Side-chain swaps in a nanobody against Blautia L-rhamnose mutarotase

Target, L-rhamnose mutarotase from Blautia: MKRFGEVIKVKPEKFEEYKKLHNEIWPSIVQKQKEANMQNFTIFYRDGYLFKYFEYVGDNYEEDMKKLAADEENKRWLTFTDPCQEPVETAGEQEWWAPMENIFHIL

Starting nanobody, numbered sequentially rather than by an antibody scheme: QVQLQESGGGLVQAGGSLRLSCAASGSTVSNYATTWYRQAPGKQREWVATMTISGRLYYASSVEGRFTLSRDNAKNTVYLQMNSLKPEDTAVYYCNLLYGPADYWGQGTQVTVSS

All structures and binding changes here were predicted by a computational model, and none was measured.

The first candidate, Ser54Arg in the binder's CDR2, scored far below the starting design. Serine had hydrogen-bonded to target Asp82 and rested against Asp82 and Trp96, but with arginine the model could not place the nanobody reliably. Although a positive charge might seem to suit Asp82, the long side chain probably lacked room.

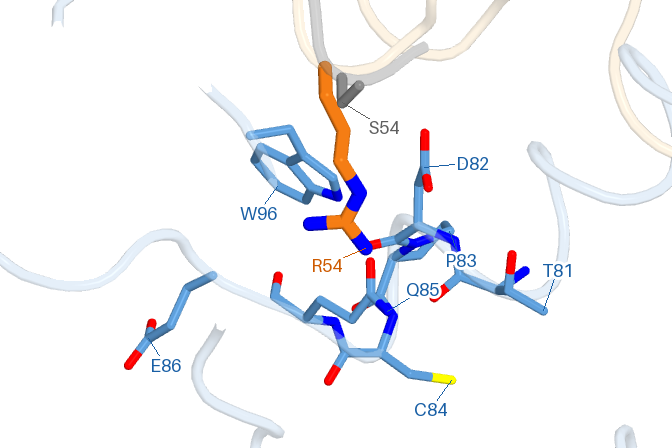
Ser54Arg laid onto the earlier pose near target Asp82, Pro83 and Trp96, with the old side chain gray, the new one orange and target residues blue. The close-ups each come from a single predicted structure, whose polar contacts are dashed; a bond that most other predictions lack is treated as absent in the text.

With Ala33Leu in CDR1, predicted affinity fell sharply. Alanine had only grazed target Thr79, and the leucine version gave no dependable binding arrangement. The larger side chain may have crowded the target or the neighboring binder loops.

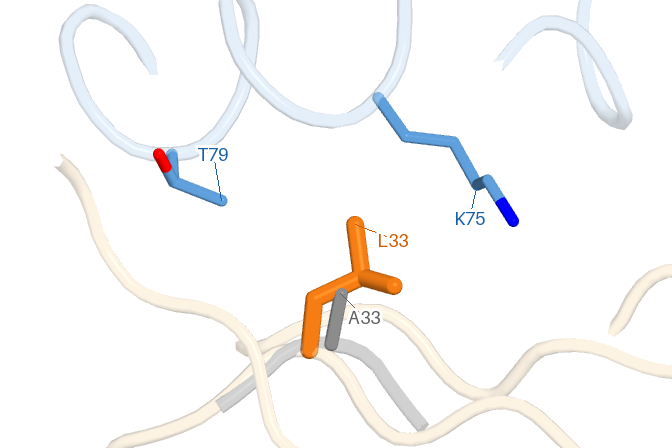
Ala33Leu beside target Lys75 and Thr79.

Tyr99Arg in CDR3 ranked far worse than the start. The tyrosine ring had lain against target Thr79, and without it the predicted complex became uncertain. A flexible, charged side chain was presumably a poor substitute for that flat surface.

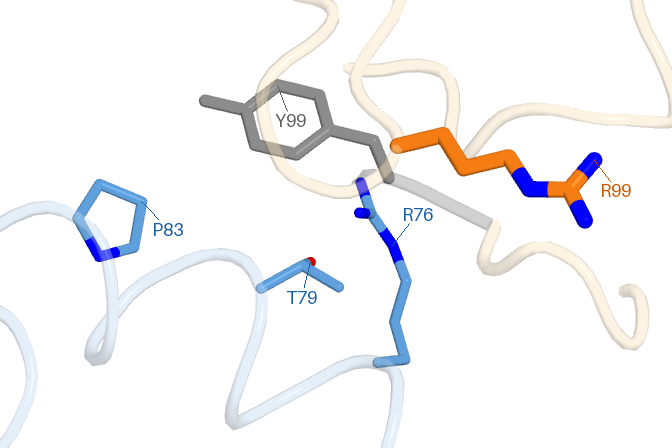
Tyr99Arg with target Arg76, Thr79 and Pro83.

Tyr59Arg in CDR2 also came out far behind in the prediction. Tyrosine had made only marginal contact with target Lys66, and the variant had no well-defined placement. So light a contact did not explain the drop, though bringing a positive charge near a lysine may have contributed.

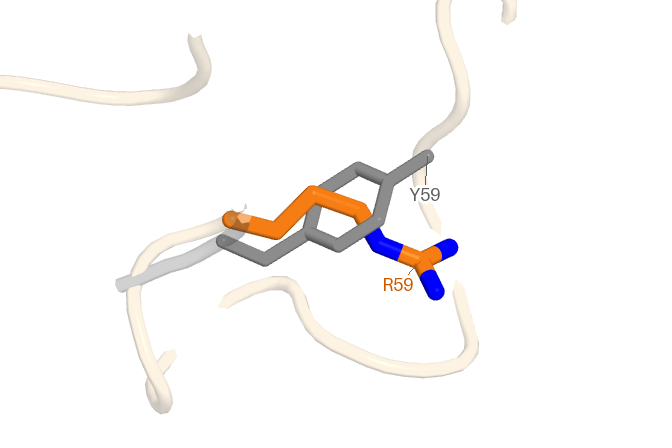
Tyr59Arg, with no target residue close enough to be drawn.

Tyr58Phe, one position earlier in CDR2, scored above the start and became the current lead. Both rings sat against target Ala69, so the contacts offered no clear explanation. Removing the hydroxyl may have suited this nonpolar spot, since alanine's methyl group offers no hydrogen-bond partner.

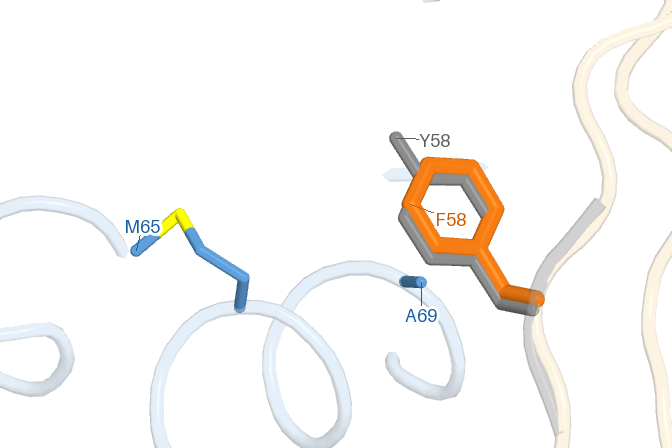
Tyr58Phe beside target Met65 and Ala69.

Adding Ile53Leu in CDR2 raised predicted affinity again, and the swap was kept. Isoleucine had touched target Thr79, Asp82 and Pro83, whereas leucine retained only Thr79 and Pro83. Binder Ser54 also stopped pressing against Asp82. Leucine's different branching may have fitted the threonine and proline better while keeping nonpolar atoms away from the acid.

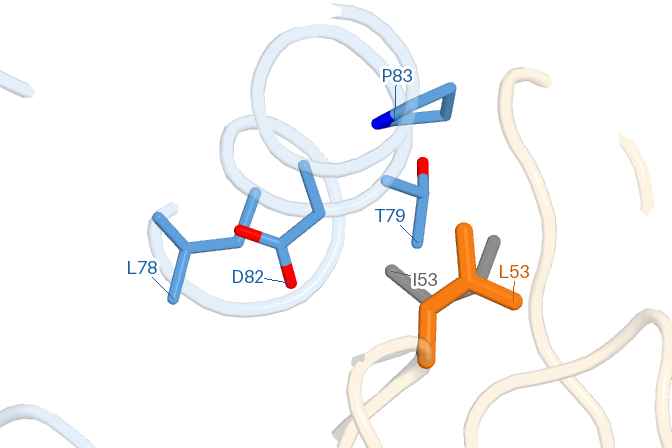
Ile53Leu among target Leu78, Thr79, Asp82 and Pro83.

Asp103Tyr in CDR3 was expected to hurt badly relative to the current lead. Aspartate had formed a salt bridge with target Arg76, which neutral tyrosine could not replace, and the model no longer settled on a binding position. That pointed to the charge pair as an important anchor.

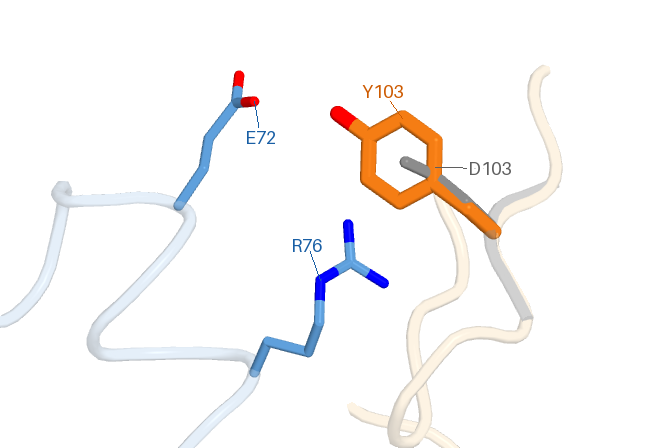
Asp103Tyr laid onto the earlier pose, with target Glu72 and Arg76.

Leu57Ile in CDR2 ranked about level with the current lead and was not kept. Both side chains merely brushed target Gln94, so a change in branching probably had little to act on.

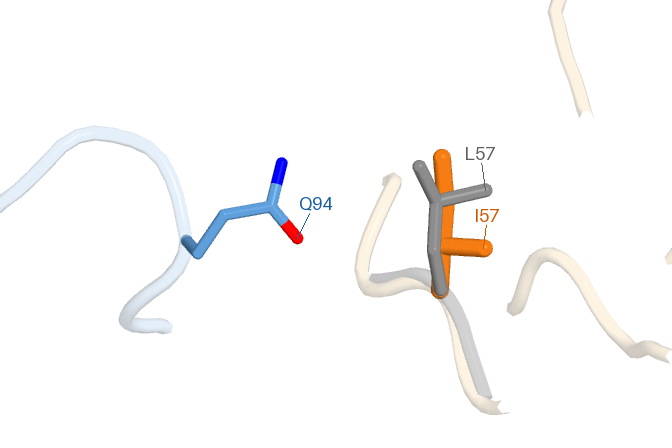
Leu57Ile next to target Gln94.

Tyr99Arg, tried again on the lead carrying Leu53 and Phe58, scored far below it. This time the nanobody shifted on the target, and arginine only skimmed Thr79, where tyrosine had rested. Binder Arg45 lost a salt bridge to target Glu72, and binder Ser61 lost a hydrogen bond to target Glu63. The shift also separated the like charges of binder Glu64 and target Glu62, evidently without making up the loss. The ring seemed to help seat the whole nanobody.

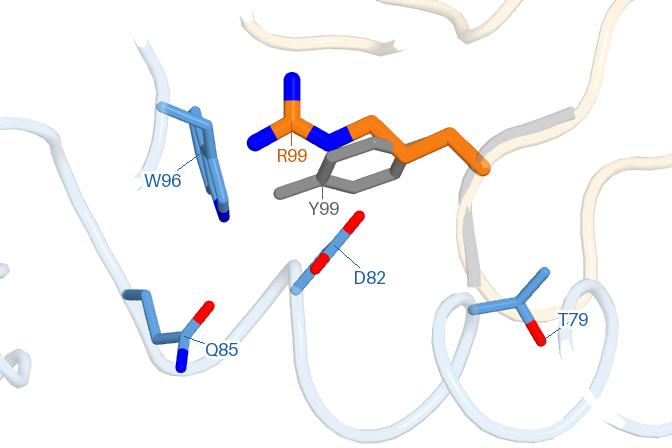
Tyr99Arg, with the old binder laid onto the new pose near target Thr79, Asp82, Gln85 and Trp96.

Thr52Phe in CDR2 came out ahead in the prediction and became the current lead. Threonine had scarcely reached target Asp82, while phenylalanine nestled against Ala69, Lys75 and Leu78. Binder framework residue Trp47 also gained contact with Ala69. The ring likely filled an underused hydrophobic patch formed by the alanine, the leucine and the carbon chain of the lysine.

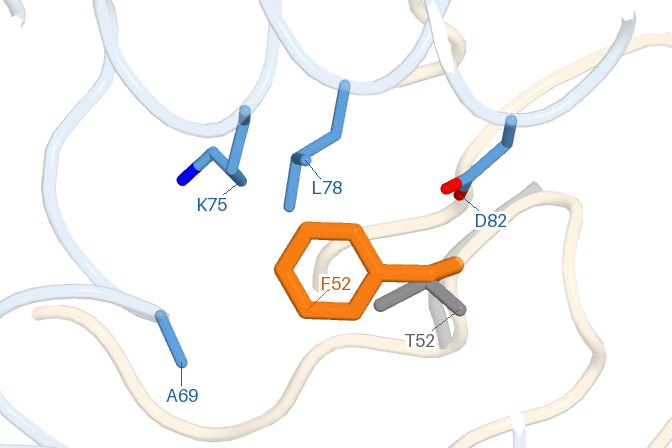
Thr52Phe with target Ala69, Lys75, Leu78 and Asp82.

Predicted affinity dropped steeply with Leu98Tyr in CDR3. Leucine had lain against target Lys75 and Arg76, whose long side chains offer nonpolar surface below their charged tips. With tyrosine the model found no trustworthy arrangement, perhaps because the rigid ring was too large for that space.

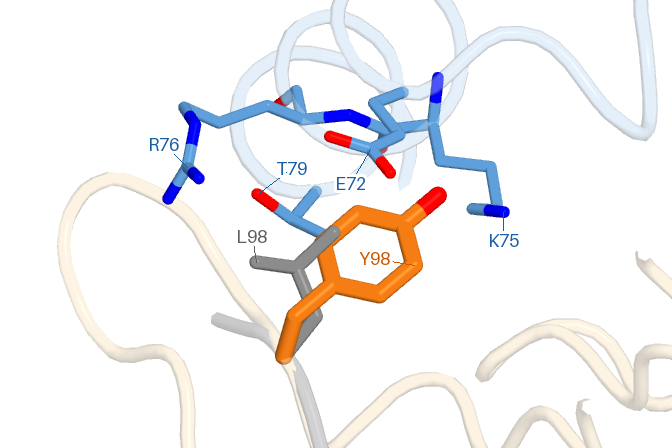
Leu98Tyr laid onto the earlier pose, with target Glu72, Lys75, Arg76 and Thr79.

Ser54Asp in CDR2 ranked far worse than the current lead. Aspartate kept serine's contact with target Trp96 but put a negative charge close to target Asp82, a likely source of repulsion. Elsewhere, binder Tyr37 gained a hydrogen bond to target Glu72, and binder Trp47 lost contact with target Lys66. Together with the arginine result, this suggested that position 54 suited a small, uncharged residue.

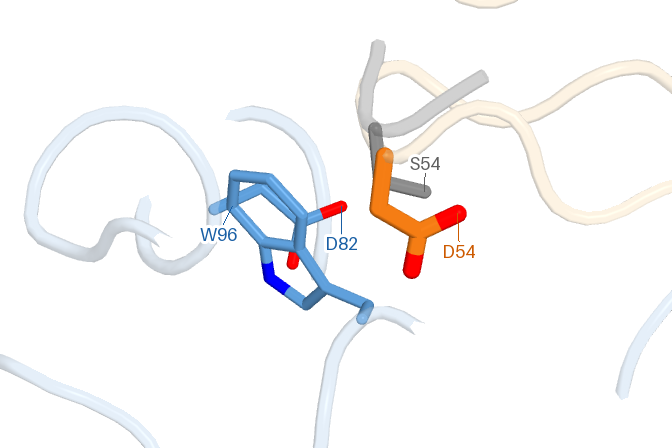
Ser54Asp beside target Asp82 and Trp96.

Leu98Asn in CDR3 scored far below the current lead. Where leucine had fitted against target Lys75 and Arg76, asparagine left the binding geometry unresolved. Since both a similarly sized polar residue and a larger aromatic one fared poorly, the site appeared to need leucine's nonpolar character as well as its shape.

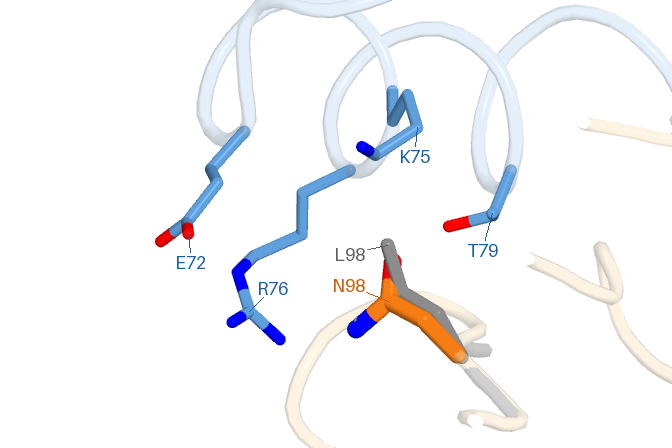
Leu98Asn laid onto the earlier pose, with target Glu72, Lys75, Arg76 and Thr79.

Thr28Pro in CDR1 left predicted affinity essentially unchanged and was not carried forward. Neither residue made lasting contact with the target, and the loop apparently tolerated proline's stiffer backbone.

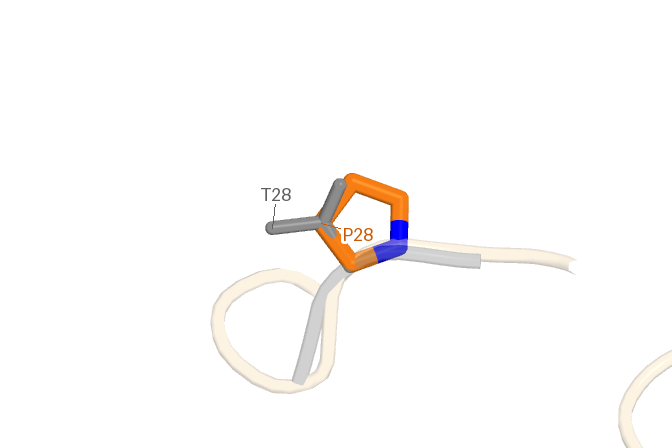
Thr28Pro, with no target residue near enough to be drawn.

Ala102Gln in CDR3 came out roughly even in the prediction, so alanine stayed. Both residues only glanced off target Arg76, and the longer polar side chain found no new partner.

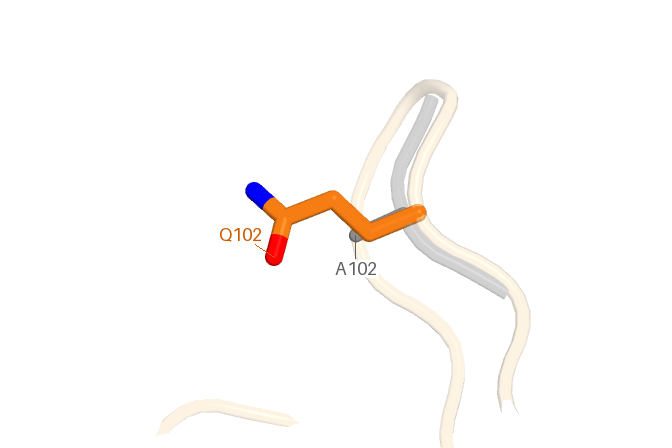
Ala102Gln, without any target residue in drawing range.

Leu57Phe in CDR2 scored about the same as the current lead and was not adopted. Position 57 by now made a backbone hydrogen bond to target Gln94, which phenylalanine preserved while also leaning on that residue. Binder Gly55 gained a backbone hydrogen bond to Gln94, and binder Arg56 came to rest against it. These added contacts brought no clear predicted benefit, which, as with isoleucine, suggested that the side chain here mattered little.

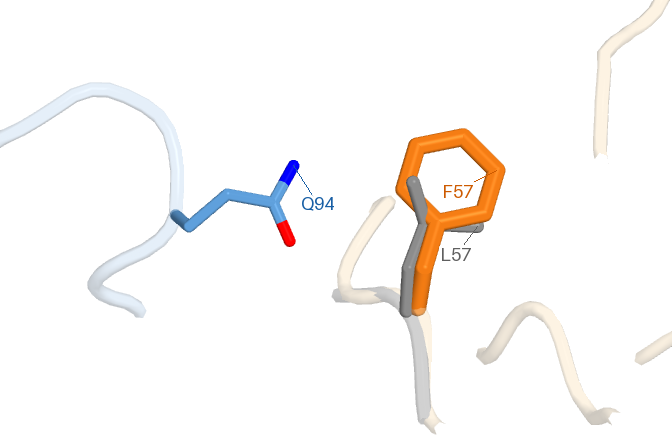
Leu57Phe next to target Gln94.

The best design overall carried Thr52Phe + Ile53Leu + Tyr58Phe, all in CDR2. It ranked far better than the start, and its interface was predicted with confidence.

Final nanobody: QVQLQESGGGLVQAGGSLRLSCAASGSTVSNYATTWYRQAPGKQREWVATMFLSGRLFYASSVEGRFTLSRDNAKNTVYLQMNSLKPEDTAVYYCNLLYGPADYWGQGTQVTVSS

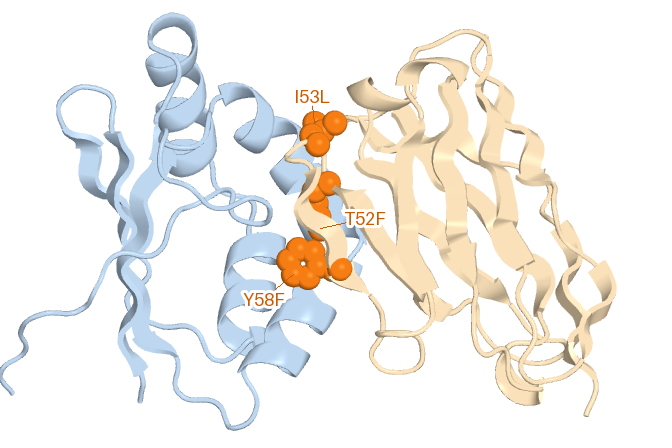
The whole final complex, with the target pale blue, the binder pale orange and the side chains that differ from the start as orange spheres.

The predictions favored nonpolar side chains fitted to the target's helical surface. That meant phenylalanine at binder position 52 against target Ala69, Lys75 and Leu78, leucine at 53 against Thr79 and Pro83, and phenylalanine at 58 against Ala69. In CDR3, they favored keeping Leu98 against target Lys75 and Arg76, and the acidic Asp103 paired with Arg76. Tyr99 was preferred to arginine, although its contact with target Thr79 was not among the main ones in the final model. The small residues Ala33 and Ser54 were also best left in place.

Other contacts supported the modelled interface but were never tested by a swap. Binder Tyr37 hydrogen-bonded to target Lys75, Thr50 rested on the same lysine, and Trp47 covered Lys66, Ala69 and Ala70. Binder Ser61 hydrogen-bonded to target Glu63 and Lys66, and binder Glu64 formed a salt bridge with Lys66. The backbone of binder Gly100 bonded to target Arg76 and Thr79, while binder Arg56 lay against target Trp96.

The swaps tried at binder positions 28, 57 and 102 made little predicted difference. The predictions argued against added bulk at 33, a charged residue of either sign at 54, arginine at 59 or 99, a polar or oversized residue at 98, and removal of the negative charge at 103.